# Fitting a minibinder to ferrous iron transport protein A

The surface that the binder covers on ferrous iron transport protein A, from Actinomycetes, is a set of strands bordered by loops. It presents several arginines, an exposed phenylalanine and a stretch rich in proline. All structures and effects described here come from computation, and none was measured in an experiment.

Target sequence, possibly one domain of the protein: MSVPPPTRGGGPALHGPAPAEPFPADFLRAAEPGTRVVARHRVPGGFTDALGYLRWCDGTMCEIETRRGPVTVPLANVVAAKRVPEPPPRRAR

Starting binder, 71 residues: NDEEILLRSYDAIQDRFDRDYYEEGIGKGEARRRAERRYREQRRRVPRSVRGQFRRLFENLLEQIEELEDD

The predicted pose of the binder on its target:
Amino acid sequence: MSVPPPTRGGGPALHGPAPAEPFPADFLRAAEPGTRVVARHRVPGGFTDALGYLRWCDGTMCEIETRRGPVTVPLANVVAAKRVPEPPPRRAR
Amino acid sequence: NDEEILLRSYDAIQDRFDRDYYEEGIGKGEARRRAERRYREQRRRVPRSVRGQFRRLFENLLEQIEELEDD
């Protein structure tokens, strides 16, 4: 979240990791369900990241489907968020 | 402040892993090893007051890496 990158809006396809969003709650509110995201949110004792597929957002909460199950996150607790690409296909190497 | 340093330090670790793995196509194992090295180097610069939080965030990243389908 530190320095905004020199990103050109409307650039190439959304492959590769995107820069962190300046307004992470607004990003999550606007993202389509099914978008792969990571959201860093406050928890007791610090912060944790939820990585997975956004299932819904109701303006105050969202649910991210992670490999370990769904995680419901209050948007007020989110300190960072961004789109994450799909994992690359398995490599033959 | 300490929390800002924590979050910025962790952002750098996560951003570089994401570039290595998703953009550069570096394999899961090598990308993890690079992230671990960067974490060890960076934690010396994280204030002691939040160093435990930095470790827990990095452990969360390691768990997420382990769950990737890269075999």

Binder helix 1 runs from target F47, past R40 and K82, to the proline-rich loop around P88. Helix 3 follows target G45 through L51 and ends beside target R67 and R68. Each round makes substitutions in the parent sequence, meaning the best design so far.

## Round 1: E63Y and E69Y

With E63Y and E69Y, the design is predicted to bind far worse than the parent sequence. Binder E63, in helix 3, forms a salt bridge with target R68, and E69, in the following loop, forms one with target R67. Y63 still lies against target R68, while Y69 hydrogen-bonds to target R67 and touches R90. Neutral rings cannot pair charges, however, which probably contributes to the loss. Binder Y22 also loses contact with target E86 and P87.

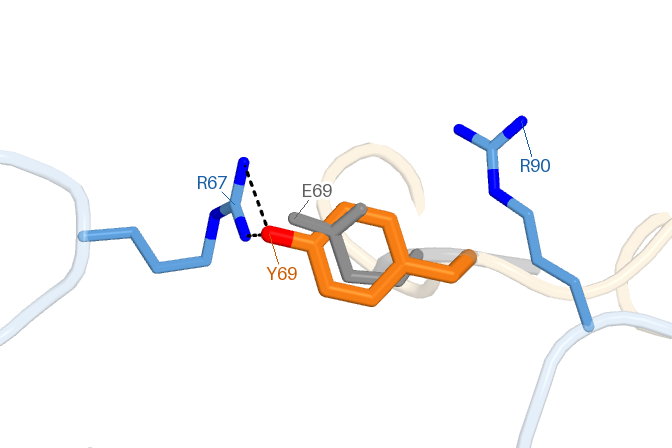
E69Y is shown beside target R67 and R90, with the old side chain gray, the new one orange and target residues blue. These views use one predicted model apiece and draw its polar contacts as dashes; the text follows the consensus of the predictions, so the two can differ.

## Round 2: G27S and E67D

The predicted effect of G27S with E67D is positive, and both are carried forward. Binder position 27, in a loop, has no steady target contact before or after. In helix 3, D67 keeps the glutamate's salt bridge to target R68 and backbone hydrogen bond to target R67. The shorter acid may cost less flexibility to hold in place, but the contacts do not explain the gain.

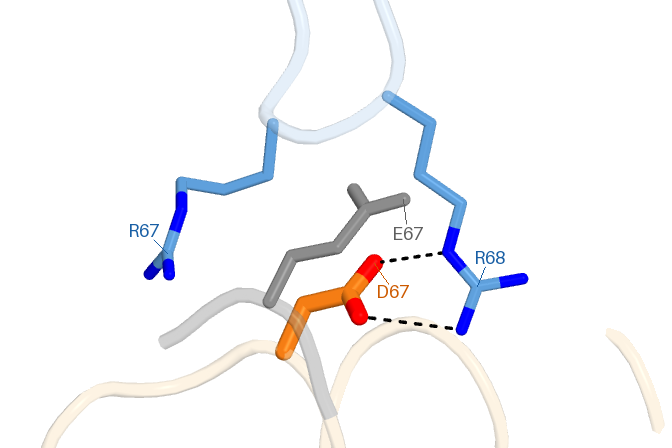
E67D is shown with target R67 and R68.

## Round 3: D18Y and R19E

The variant carrying D18Y and R19E scores far below the parent sequence. In helix 1, binder D18 touches target P17 and pairs with target K82. Y18 exchanges both interactions for contact with target V84, while E19 loses the arginine's slight contact with target P17. The missing salt bridge is a plausible cause, and a new hydrogen bond from binder Y10 to target D49 does not make up the difference.

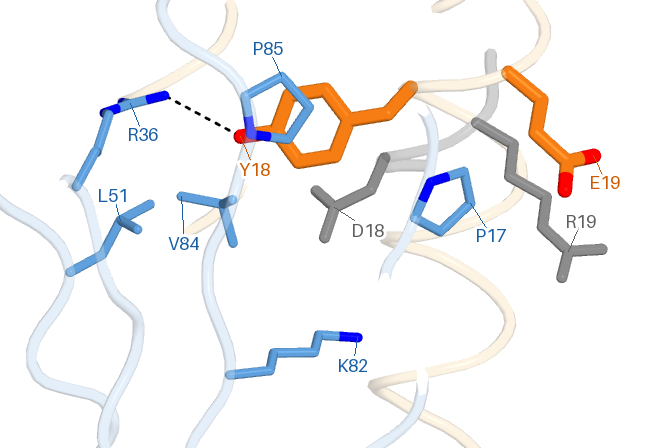
D18Y and R19E are shown among target P17, R36, L51, K82, V84 and P85.

## Round 4: Y10F and R56Y

Combining Y10F and R56Y is expected to give a weaker binder. F10, in helix 1, rests against target R40 as the tyrosine does. In helix 3, R56 only grazes target G45, and Y56 only grazes target F47 and T48. The clearer change is indirect: binder Q14 loses its hydrogen bonds to target R40 and D49. Either substitution could be disturbing this polar cluster.

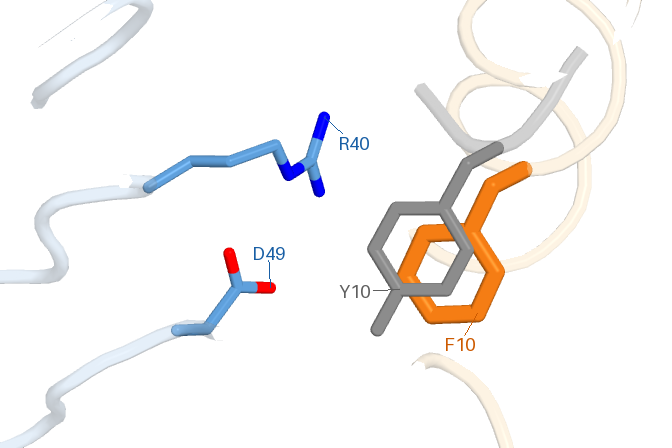
Y10F is shown with target R40 and D49.

## Round 5: Y21R and Q53I

Y21R and Q53I together have a strongly negative predicted effect. In the parent sequence, Y21 of helix 1 lies against target P88, and Q53 of helix 3 against target G46. The variant cannot be placed reliably on the target, so its contacts are unknown. Aromatic rings pack well against proline, making the loss of Y21 one possible cause.

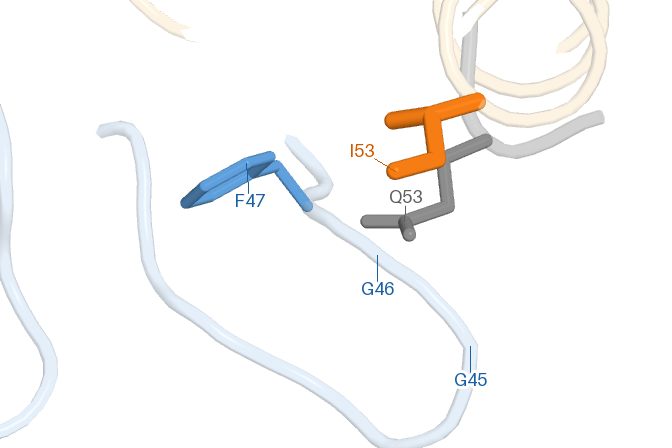
Q53I is shown with target G45, G46 and F47.

## Round 6: L7I and Y10F

With L7I and Y10F, both in helix 1, the design is predicted to bind worse. Binder L7 touches target F47, whereas the differently branched I7 touches target V79. F10 stays against target R40, which binder L57 now also reaches. Both variants containing Y10F fall below the parent sequence, suggesting a use for the hydroxyl, but reduced packing around target F47 could equally matter here.

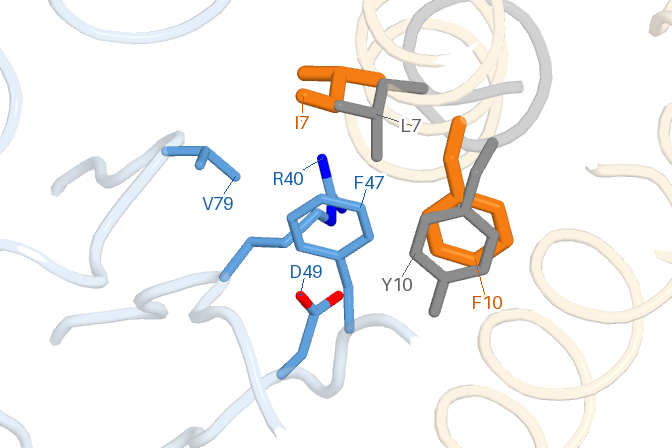
L7I and Y10F are shown with target R40, F47, D49 and V79.

## Round 7: L6A and R19K

The pair L6A and R19K scores far below the parent sequence, and no dependable binding arrangement emerges. Binder L6 helps helix 1 cover the ring of target F47, which alanine is probably too short to do. R19K keeps the charge at a position that merely brushes target P17. Lost hydrophobic packing is the likelier explanation, although neither substitution is tested alone.

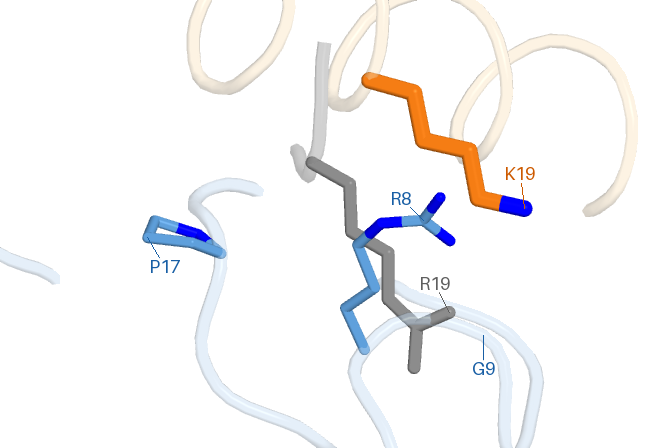
R19K is shown with target R8, G9 and P17.

## Round 8: Y21M and D67Q

A design with Y21M and D67Q is expected to be a much weaker binder. Its position on the target is too uncertain to assign contacts. Methionine removes the binder ring that meets target P88, and glutamine removes the charge that pairs with target R68. Either loss could account for the result.

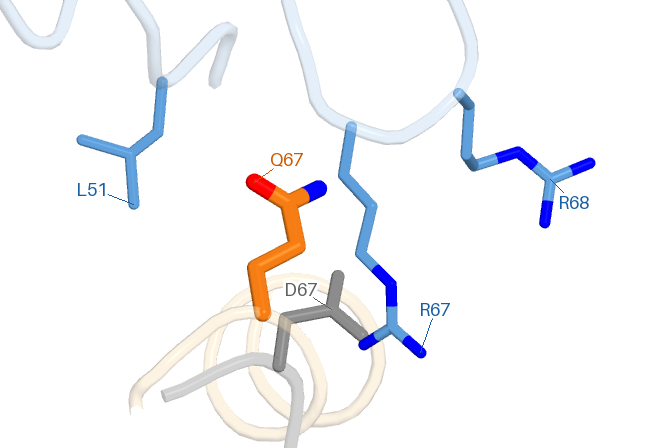
D67Q is shown with target L51, R67 and R68.

## Round 9: R19F and D67E

The predicted effect of R19F with D67E is negative. Binder F19 finds no steady partner, so it probably leaves a hydrophobic ring exposed to water. Binder E67 retains the salt bridge to target R68 but lacks the backbone hydrogen bond to target R67. This fits a preference for aspartate, although glutamate does make that bond in the starting design.

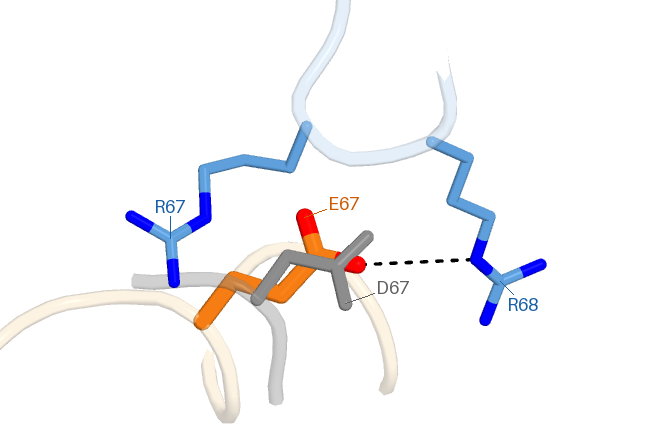
D67E is shown with target R67 and R68.

## Round 10: D67H and L68N

With D67H and L68N, the design is predicted to bind far worse. Binder H67 keeps the backbone hydrogen bond to target R67 but loses the salt bridge and packing with target R68. In the adjoining loop, N68 hydrogen-bonds to target R36, which the leucine hardly reaches. The new bond apparently cannot compensate for the lost charge pair.

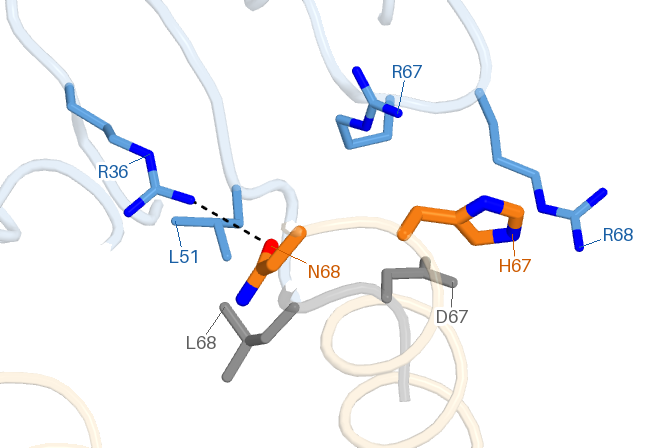
D67H and L68N are shown with target R36, L51, R67 and R68.

## Round 11: Y22S and E69R

Y22S with E69R scores far below the parent sequence and yields no trustworthy model of the complex. Binder Y22, in helix 1, hydrogen-bonds to target R36 and lies along target V84 through P88, an area serine is too small to cover. Binder E69 now contacts target R90 in the parent sequence, so arginine here may add repulsion.

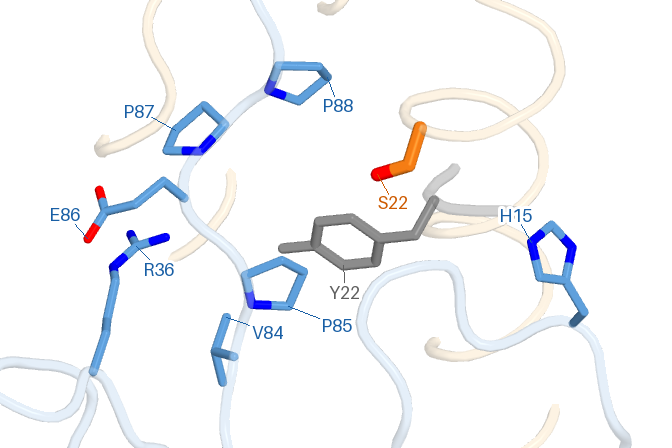
Y22S is shown with target H15, R36 and V84 through P88.

## Round 12: L6V and D67K

For L6V and D67K, the predicted effect is strongly negative. The binding geometry is again unresolved. Valine may reach target F47 less well than leucine, and lysine puts a positive charge where the parent sequence meets target R67 and R68. Glutamine, histidine and lysine at binder position 67 all accompany large losses, which points to a need for an acid, though each comes with a second substitution.

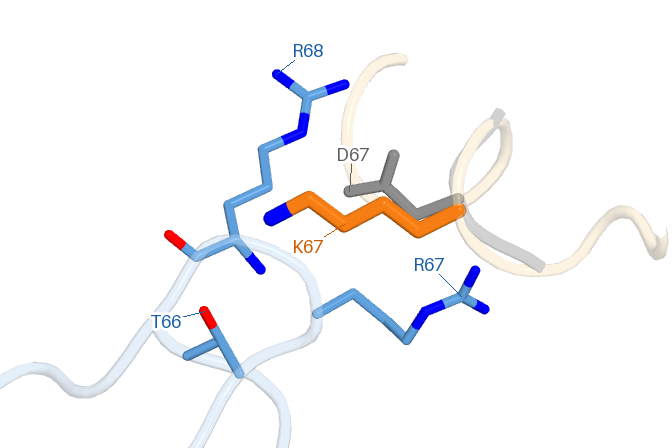
D67K is shown with target T66, R67 and R68, with the variant laid onto the earlier design's pose.

## Round 13: L57M and E69D

The variant with L57M and E69D scores about level with the parent sequence, which is retained. In helix 3, M57 keeps the leucine's contact with target F47 and exchanges target T48 for R40. D69 leaves target R90 to form a salt bridge with target R67. Binder D11 and D15 also gain contacts with target M1 and S2, so additional contacts need not improve predicted binding.

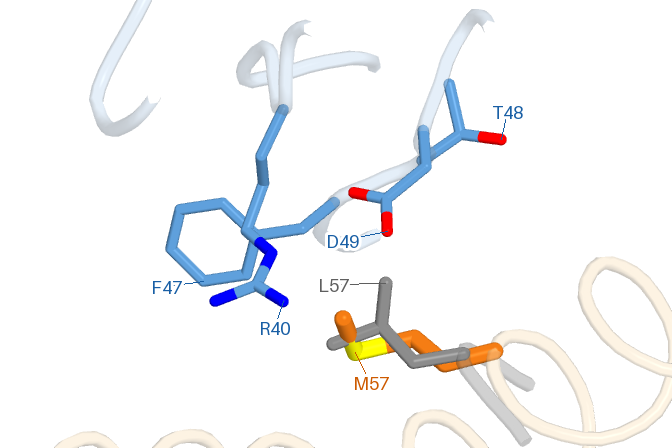
L57M is shown with target R40, F47, T48 and D49.

## Round 14: Q14R and D20E

With Q14R and D20E, the design is expected to be a stronger binder and becomes the parent sequence. In helix 1, Q14 hydrogen-bonds to target R40 and D49. R14 instead lies against target D49 and forms a salt bridge with it, while binder Y10 gains a hydrogen bond to the same residue. Binder position 20 has no steady contact in either form. Pairing with an acid on this largely basic surface is the likelier source of the gain, though E20 may contribute.

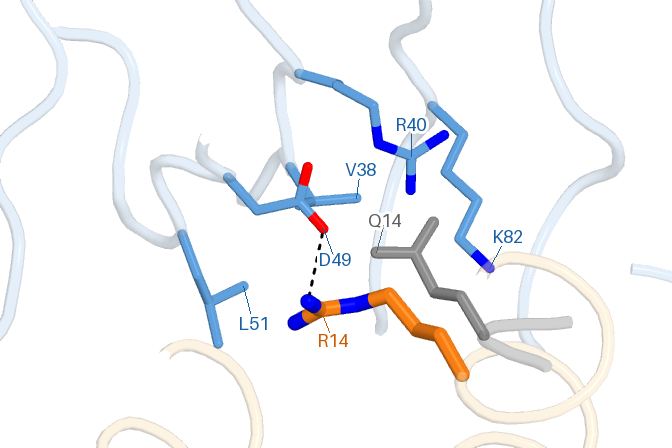
Q14R is shown with target V38, R40, D49, L51 and K82.

## Round 15: E23L and E69P

E23L with E69P scores above the parent sequence, and both are kept. Binder E23, in helix 1, touches target G16 and P17, whereas L23 touches only G16. Binder E69 by now only skims target R91, while P69 settles against target P87. Binder R14 shifts its packing from target D49 to V38, and binder Y22 loses target V84. Proline may help by stiffening the loop and adding a nonpolar contact, but the two substitutions cannot be separated.

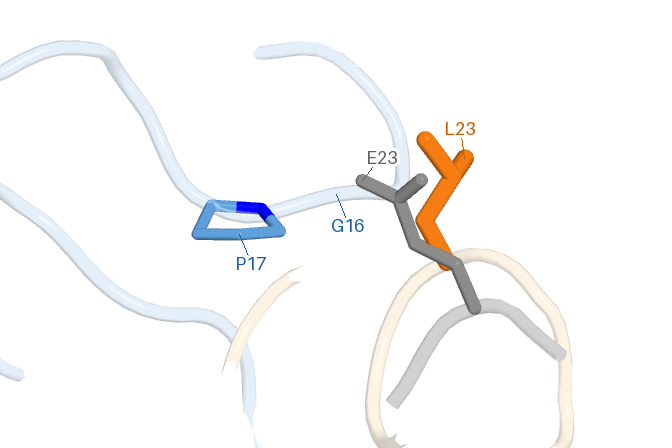
E23L is shown with target G16 and P17.

## Round 16: Y21M and Y22R

The design with Y21M and Y22R is predicted to bind far worse. Binder Y21 rests on target P87 and P88, which M21 scarcely reaches. R22 keeps contact with target P85 but loses E86, P87 and the hydrogen bond to R36. Binder P69 also leaves target P87. These changes suggest that flexible side chains replace flat rings poorly along the proline-rich loop.

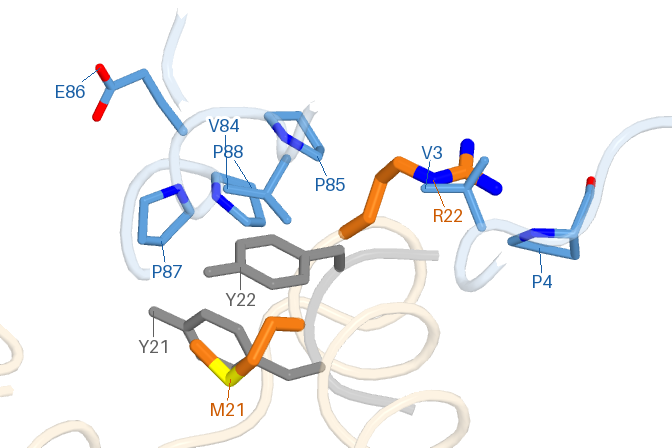
Y21M and Y22R are shown with target V3, P4 and V84 through P88.

## The resulting design

The best design is that of round 15. It carries Q14R, D20E, E23L, G27S, E67D and E69P, and is predicted to bind far better than the starting binder.

Final sequence: NDEEILLRSYDAIRDRFDREYYLEGISKGEARRRAERRYREQRRRVPRSVRGQFRRLFENLLEQIEDLPDD

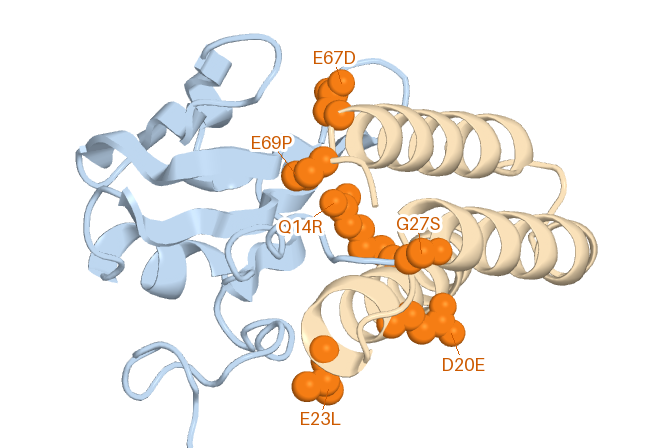
The final complex is shown with the target pale blue, the binder pale orange and side chains that differ from the start as orange spheres.

## What this target wants from a binder

Because substitutions come in pairs, preferences at single positions are inferences. The predictions favor acids facing the target's basic residues: binder D18 against target K82, and binder E63 and D67 against target R68. The acidic target D49 is instead suited by binder R14 and the hydroxyl of Y10. The salt bridges of binder E3 and D11 and the hydrogen bonds of N60 and Q64 persist but are untested.

For packing, the predictions favor leucines at binder positions 6 and 7 around target F47, with leucine or methionine at 57. Along the target's proline-rich loop they favor binder Y21 and Y22, possibly helped by P69. They argue against shortening binder L6, replacing the interface tyrosines, or removing the negative charge at binder positions 18, 63 and especially 67.